# Fitting a minibinder to a NusB/RsmB/TIM44 domain

How does a small helical protein grip a surface that is part charge and part grease? This site, on a NusB/RsmB/TIM44 domain-containing protein from an unclassified Asticcacaulis, sets arginines and a lysine around a patch of tyrosine, alanine and leucine. A binder has to cover that patch while leaving the charged groups with water or a suitable partner.

The target sequence, which may be one domain of the protein: MPRLALARLSLTEMLADADANAESRAGLTADAQALILAETAATEAEIGRIIFGLLVMYEGFERRGEQVKTMVVAQWRHSLGGWPADVLHAAAQRWLNGPKAAFVPQPGDVLGLCEEIGGYRRALARKAARFLAATENQRSSR

The starting minibinder, 73 residues long: MSAIEKLKELAERLKNPSAELEEAIEEAEKAEGEEKYRVLMKILTLLENHGEGTDDAIDVVLMLMAEVKEESQ

Predicted structure:
């Protein structure tokens, strides 16, 4: 989970705390940087491995030739770009452990799970980025 | 002013706010617990897709979602 301050304070309150207290500024900056790092998008290779691991659980995909498997995974890679690897992995696992596990998932099924699992943290990371940019401008204006 | 009232005000000031967004905010105001969290997630997605001018509203939604998560613990 992100630090409570990033979630519970307004951007204005965070900036005021950072301006008034160097220890608070250092802590908020470190938390913001860690959150942004956690939101690093999965590489194409990471997405491919996660999705291949998901789809080979299904006989219809597992039996296909290697060229067809590669093409299918490439289409999925295009749809799932931008999500971090931990969210993608958790989404695939939730499908396999969920009530529809007997059915071959479509890209939209996994995207929906990514939004449920990772959407909040992604939005907090965007707020963290705004905080970091604003603290840089605040120092420059002094 | 409550966080939900602030969200309503910020949403009204958006360029071309959708009826779907306005309806979701009213739904969130009435909801509690896990249902409220799901509606707030919907609002978050709608604001992110709306684009320009939504940073303050998104921040309020994130604060509301944090409150709901803590209340469920």
């Amino acid at each position: 989970m992100p630090r409570l301050a990033l979630a519970r304070l307004s951007l204005t309150e965070m900036l005021a705390d950072a301006d008034a207290n160097a220890e608070s500024r250092a802590g908020l900056t470190a938390d913001a940087q860690a959150l942004i790092l956690a939101e690093t998008a999965a590489t194409e290779a990471e997405i491919g491995r996660i999705i291949f691991g998901l789809l080979v659980m299904y006989e219809g995909f597992e039996r296909r030739g290697e060229q067809v498997k590669t093409m299918v995974v490439a289409q999925w890679r295009h749809s799932l770009g931008g999500w971090p690897a931990d969210v993608l992995h958790a989404a695939a696992q939730r499908w396999l452990n969920g009530p529809k596990a007997a059915f071959v998932p479509q890209p939209g099924d996994v995207l929906g799970l990514c939004e449920e699992i990772g959407g909040y943290r992604r939005a907090l990371a965007r707020k963290a980025a705004r905080f970091l940019a604003a603290t840089e401008n605040q120092r420059s204006s002094r | 002013m409550s966080a939900i009232e602030k969200l309503k005000e910020l949403a009204e000031r958006l360029k071309n706010p959708s009826a779907e967004l306005e309806e979701a905010i009213e739904e969130a105001e009435k909801a509690e617990g896990e249902e409220k969290y799901r509606v707030l997630m919907k609002i978050l997605t709608l604001l992110e897709n709306h684009g320009e001018g939504t940073d303050d509203a998104i921040d309020v939604v994130l604060m509301l979602m944090a409150e709901v998560k803590e209340e469920s613990q």

All structures and binding outcomes here come from computer prediction, and none is measured at the bench.

The binder approaches with its third and fourth helices. Its Leu44, Leu62 and Met65 lie against the patch formed by the target's Tyr120, Ala123 and Leu124, while its Glu48, Asp55, Asp59 and Glu70 pair with target arginines. In each round, a script makes one or more changes to the reference, meaning the best design so far.

## Round 1: p.Met63Ala

Binder Met63, on helix 4, rests against Ser10 in a target loop. The change p.Met63Ala is a predicted gain for binding, and the variant becomes the reference.

Ala63 packs against the target's Arg8 and forms a backbone-to-backbone hydrogen bond with its Ala7. Trimming the long side chain to a methyl group probably lets the two main chains come close enough to pair.

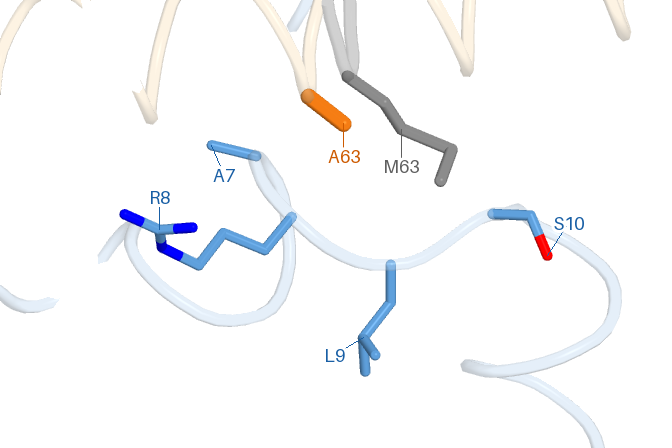
The p.Met63Ala change beside target Ala7, Arg8, Leu9 and Ser10, with the old side chain in gray, the new one in orange and target residues in blue. These views use one predicted model apiece and draw its polar contacts as dashes; the text goes by what most predictions agree on, which may be fewer bonds.

## Round 2: p.Met41Arg + p.Leu44Met + p.Met65Gln

Binder Met41 and Leu44, on helix 3, cover the target's Gly119, Tyr120 and Ala123, and Met65 meets Tyr120 from helix 4. Think of this trio as a major downgrade to predicted binding.

The variant has no reliable docked structure. Putting charged and polar groups on a greasy patch is plausibly costly, though the three changes cannot be judged separately.

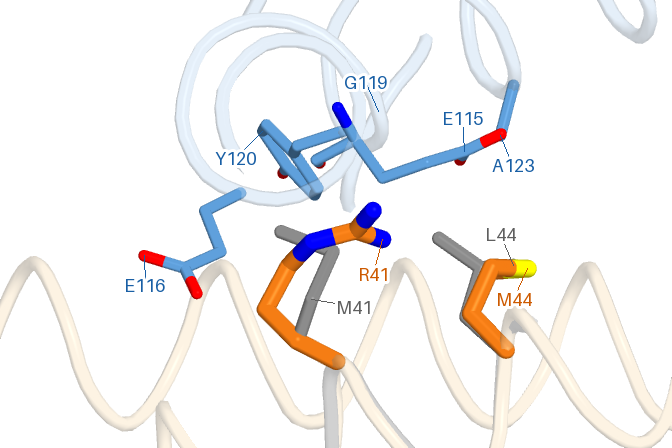
The p.Met41Arg and p.Leu44Met changes laid onto the reference pose, near target Gly119, Tyr120 and Ala123.

## Round 3: p.Asn49Gly

Binder Asn49, on helix 3, has no lasting contact with the target. The p.Asn49Gly variant's predicted affinity is essentially maintained, and the reference stays.

Gly49 makes no stable contact either, suggesting that the interface has little use for this side chain.

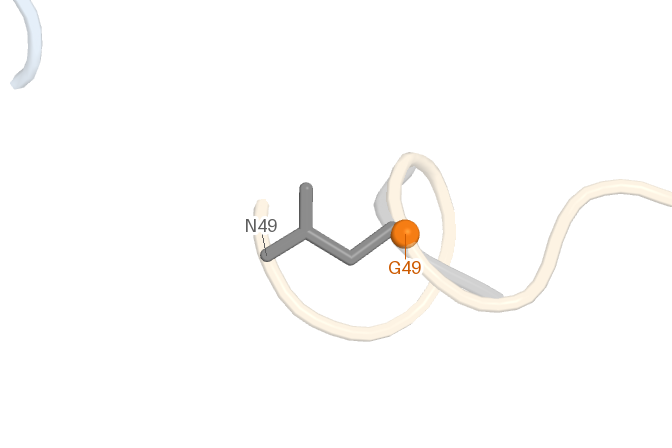
The p.Asn49Gly change, with no target residue near enough to draw.

## Round 4: p.Leu44Phe + p.Met65Gly + p.Glu67Ala

Binder Leu44 sits on the target's Ala123, Met65 lies against Tyr120, and Glu67 only grazes Arg8. The predicted effect of these changes on binding is strongly detrimental.

No dependable binding geometry emerges. Phenylalanine may crowd Ala123, while glycine removes a side chain from Tyr120 and tends to loosen helices. Either could contribute, and neither is tested alone.

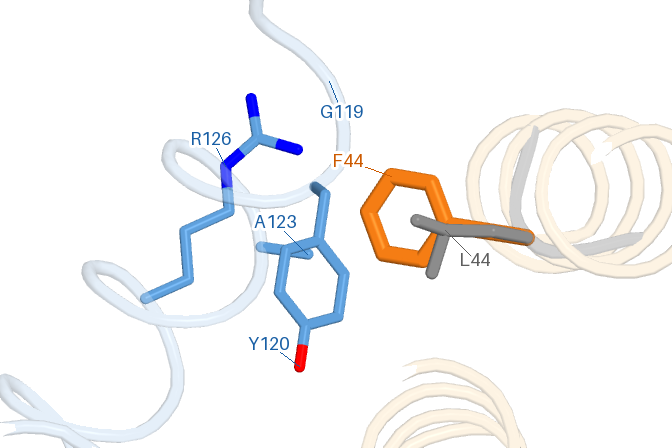
The p.Leu44Phe change overlaid on the reference pose, with target Gly119, Tyr120, Ala123 and Arg126.

## Round 5: p.Thr54Val

Binder Thr54, on helix 4, does not consistently touch the target. Against the reference, p.Thr54Val likely loses on binding, and by a wide margin.

The complex can no longer be modelled with confidence, which the contacts do not explain. Valine has threonine's shape but lacks its hydroxyl, so one guess is that this group steadies the binder's own fold.

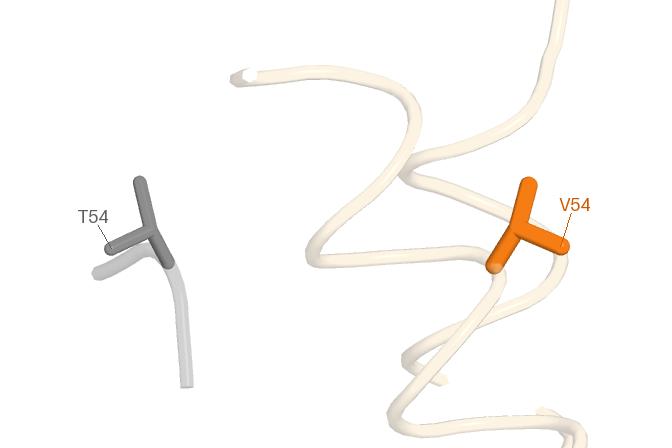
The p.Thr54Val change placed on the reference pose, with no target residue in drawing range.

## Round 6: p.Asn16Ser + p.Ala63Met + p.Ala66Glu

Binder Asn16 is in a loop and does not engage the target. Ala63 meets the target's Ala7 and Arg8, while Ala66 brushes both of those and Tyr120. The combination is a large predicted loss for binding.

Ser16 stays out of contact, and Glu66 packs against Ala7 and hydrogen-bonds to Tyr120. Met63, however, only skims target residues 7 to 10. Its backbone bond is gone, as is one from binder Asp59 to the backbone of target Leu11. Round 1 makes the returning methionine a suspect, although its companions may share the cost.

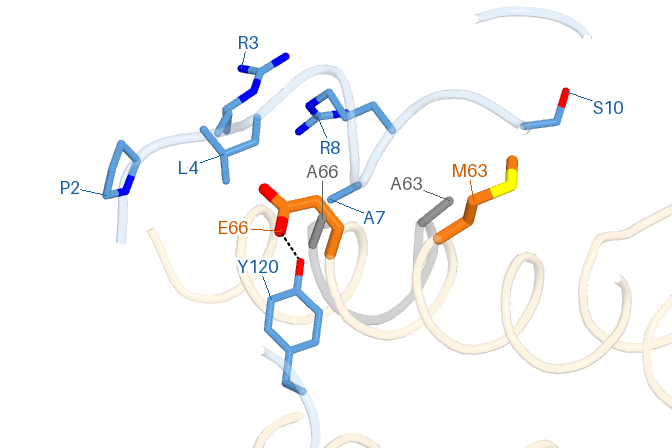
The p.Ala66Glu and p.Ala63Met changes among target Ala7, Arg8, Ser10 and Tyr120.

## Round 7: p.Asp55Val + p.Ala63Glu + p.Ala66Glu

Binder Asp55, on helix 4, forms a salt bridge with the target's Arg130. Ala63 hugs Ala7 and Arg8, and Ala66 touches them lightly. Think of this set as a severe downgrade to modelled binding.

Its placement on the target is uncertain. Valine cannot form a salt bridge, and glutamate may be too bulky at position 63, but no single cause is isolated.

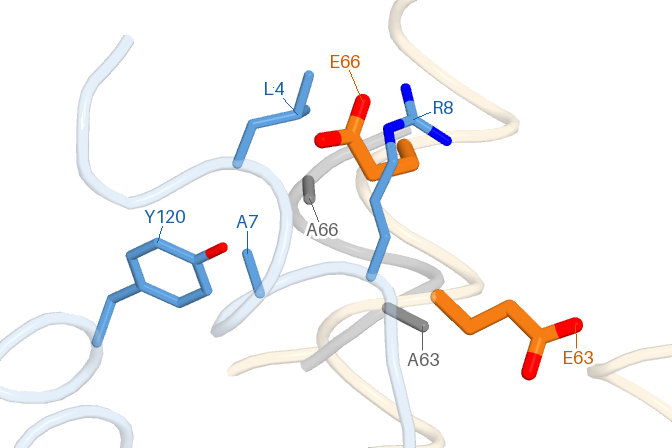
The p.Ala66Glu and p.Ala63Glu changes laid onto the reference pose, beside target Leu4, Ala7, Arg8 and Tyr120.

## Round 8: p.Glu22Lys + p.Tyr37Trp + p.Leu64Met

Binder Tyr37, on helix 3, just reaches the target's Tyr120. Glu22 on helix 2 and Leu64 on helix 4 have no regular target partners. This variant's predicted affinity increases, and all three changes pass into the new reference.

Trp37 now packs against Tyr120, while Lys22 and Met64 remain out of contact. The larger indole ring offers an appealing explanation, since it can cover more of the tyrosine. Still, the other two could help through charge or internal packing, so the credit belongs to the group.

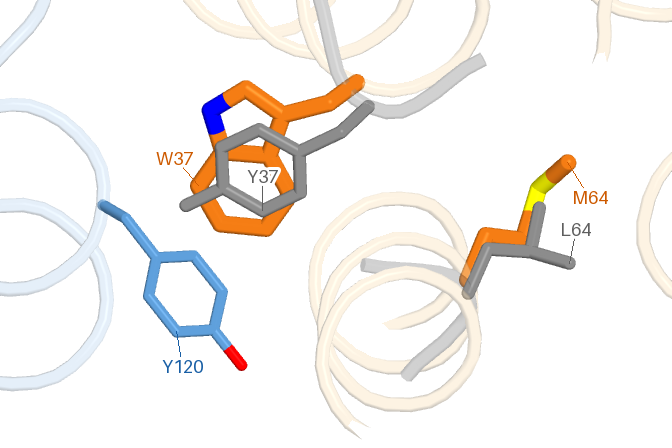
The p.Tyr37Trp and p.Leu64Met changes, shown with target Tyr120.

## Round 9: p.Asn49Gly

The same change returns on the updated reference, where binder Asn49 still lacks a target partner. Its computed effect on binding is about neutral, and it is not kept.

Gly49 again stays clear of the target, so the position seems to tolerate glycine in both backgrounds.

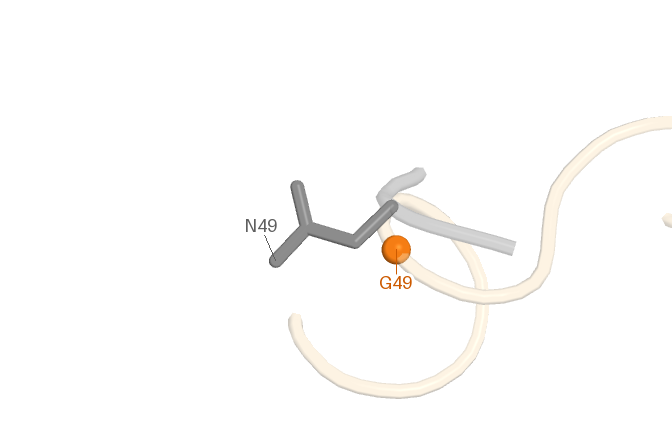
The p.Asn49Gly change, with no target residue close enough to appear.

## Round 10: p.Thr54Val

Binder Thr54 also remains without a persistent target contact in this background. Against the reference, p.Thr54Val likely loses heavily on binding.

Once more the prediction finds no trustworthy arrangement. The repeat strengthens the case that a residue can matter without touching the target, though the mechanism remains unknown.

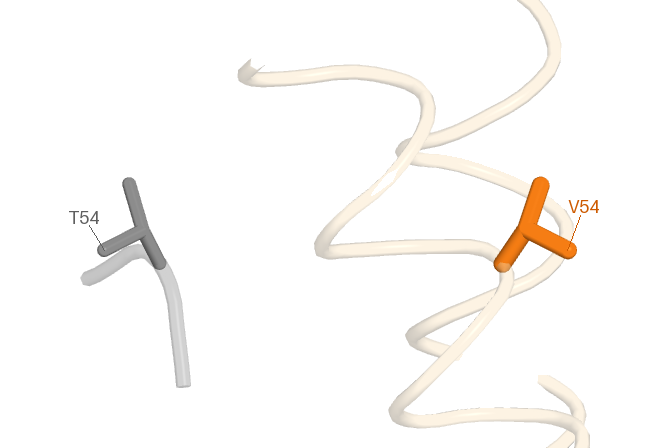
The p.Thr54Val change overlaid on the reference pose, with no target residue near enough to show.

## Round 11: p.Asp59Met

Binder Asp59, on helix 4, packs against the target's Ser10 and Lys127, hydrogen-bonds to the backbone of Leu11 and forms a salt bridge with Arg130. The change p.Asp59Met is a steep loss for predicted binding.

Met59 keeps only the Lys127 contact, and binder Ala63 loses its hold on Ala7 and Arg8 as well. The short carboxylate appears to tie two stretches of the target to the binder at once, a job that uncharged methionine cannot take over.

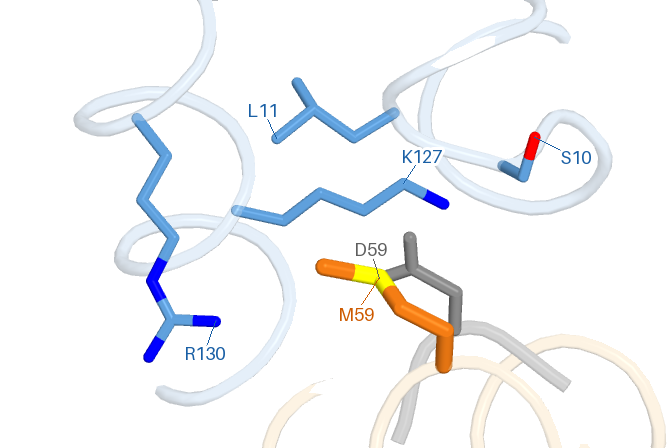
The p.Asp59Met change among target Ser10, Leu11, Lys127 and Arg130.

## Round 12: p.Glu70Lys

Binder Glu70, near the end of helix 4, makes a salt bridge with the target's Arg8. Think of p.Glu70Lys as a roughly neutral change for predicted binding. The reference keeps its glutamate.

Lys70 finds no steady partner. The bridge probably contributes little, perhaps because water competes well for charges at the rim of an interface.

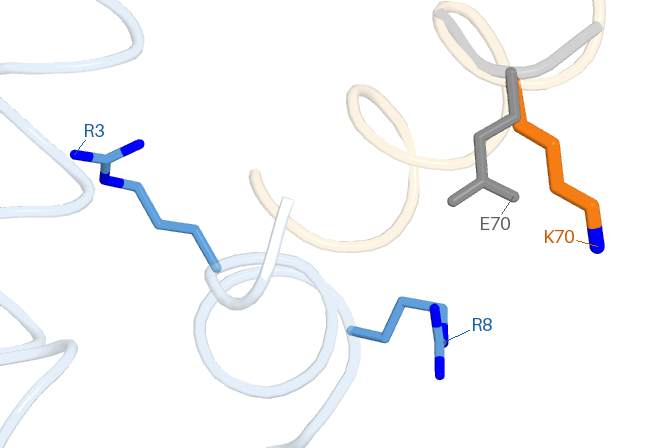
The p.Glu70Lys change near target Arg3 and Arg8.

## Round 13: p.Glu70Asn

Here the same binder glutamate, paired with target Arg8, gives way to an uncharged amide. The p.Glu70Asn variant's computed affinity is more or less maintained, and the change is not adopted.

Asn70 makes no lasting contact. With both charge reversal and charge removal tolerated, this salt bridge looks optional.

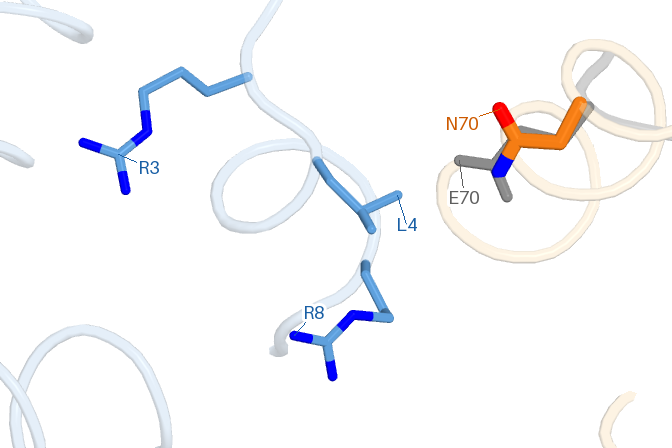
The p.Glu70Asn change near target Arg3, Leu4 and Arg8.

## Round 14: p.Leu44Lys + p.Glu48Tyr + p.Glu70Lys

Binder Leu44 covers the target's Ala123, Glu48 on helix 3 pairs with Arg126, and Glu70 pairs with Arg8. The modelled effect on binding is sharply detrimental.

The variant yields no convincing complex. Because p.Glu70Lys is tolerated alone, suspicion falls on the other two changes, which put a positive charge on the nonpolar patch and remove an acid facing an arginine.

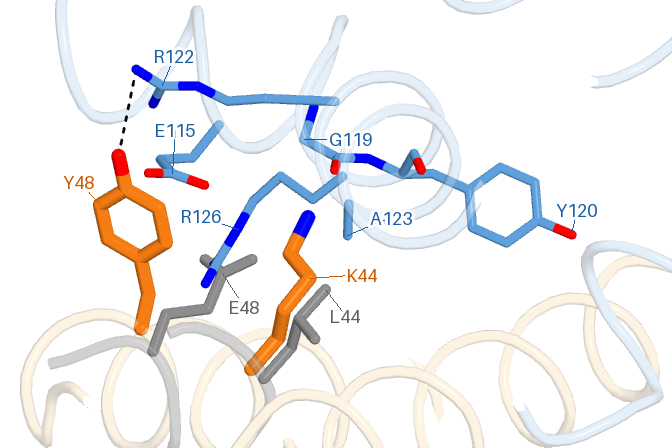
The p.Glu48Tyr and p.Leu44Lys changes beside target Tyr120, Arg122, Ala123 and Arg126.

## Round 15: p.Leu44Val + p.Ala66Pro + p.Glu70Phe

Binder Leu44 rests on the target's Ala123, Ala66 grazes Ala7, Arg8 and Tyr120, and Glu70 bridges to Arg8. Against the reference, this combination likely loses on binding.

Val44 hardly reaches Ala123, Pro66 packs against Tyr120, and Phe70 has no stable contact. The shorter valine may leave a gap and proline may strain helix 4, but their shares cannot be separated.

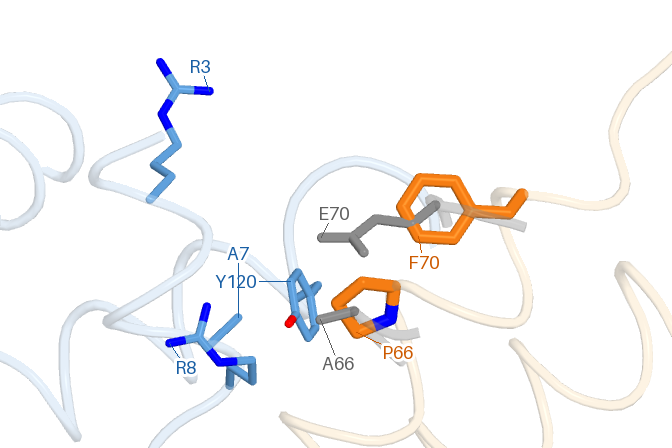
The p.Ala66Pro and p.Glu70Phe changes with target Arg3, Ala7, Arg8 and Tyr120.

## Round 16: p.Ala66Ile

Binder Ala66 makes only glancing contact with the target's Ala7, Arg8 and Tyr120. The change p.Ala66Ile is close to binding-neutral in the prediction, so alanine stays.

Ile66 packs against the target's Leu4 and Ala7. There seems to be room for a larger nonpolar side chain, but filling it brings no clear benefit.

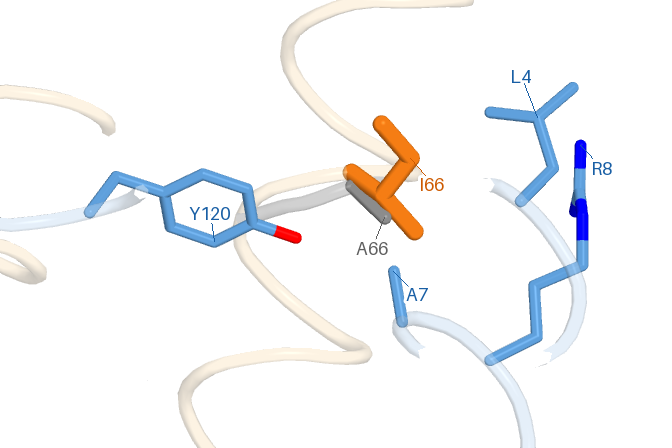
The p.Ala66Ile change among target Leu4, Ala7, Arg8 and Tyr120.

## The best design

The overall best is the round 8 design, carrying p.Glu22Lys + p.Tyr37Trp + p.Met63Ala + p.Leu64Met. Its interface is modelled with confidence, and its predicted binding is far better than that of the start.

Its sequence: MSAIEKLKELAERLKNPSAELKEAIEEAEKAEGEEKWRVLMKILTLLENHGEGTDDAIDVVLAMMAEVKEESQ

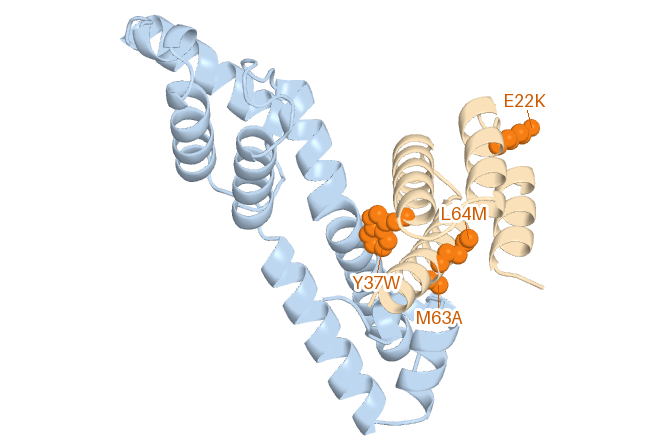
The whole final complex, with the target in pale blue, the binder in pale orange and side chains that differ from the start as orange spheres.

## What this target wants from a binder

The predictions favor a nonpolar cover over the target's Gly119, Tyr120, Ala123 and Leu124, supplied by binder Trp37, Met41, Leu44, Leu62 and Met65. Every variant that replaces Leu44 or Met65 fares worse, though always alongside other changes, and the tryptophan also arrives as part of a group.

Beside that patch, they favor acids facing the target's arginines. The firmest case is binder Asp59, which links Arg130 with the Leu11 backbone. Support for Asp55 opposite Arg130 and Glu48 opposite Arg126 comes only from combined changes. Binder position 63 does best with a small side chain, alanine, which appears to let the backbone pair with target Ala7.

There is some freedom elsewhere in the binder: position 49 accepts glycine, 66 accepts isoleucine, and 70 accepts lysine or asparagine. The predictions argue against bulk at 63, losing the carboxylate at 59, putting charge into the nonpolar cover, and replacing Thr54 with valine, even though that threonine has no steady contact with the target.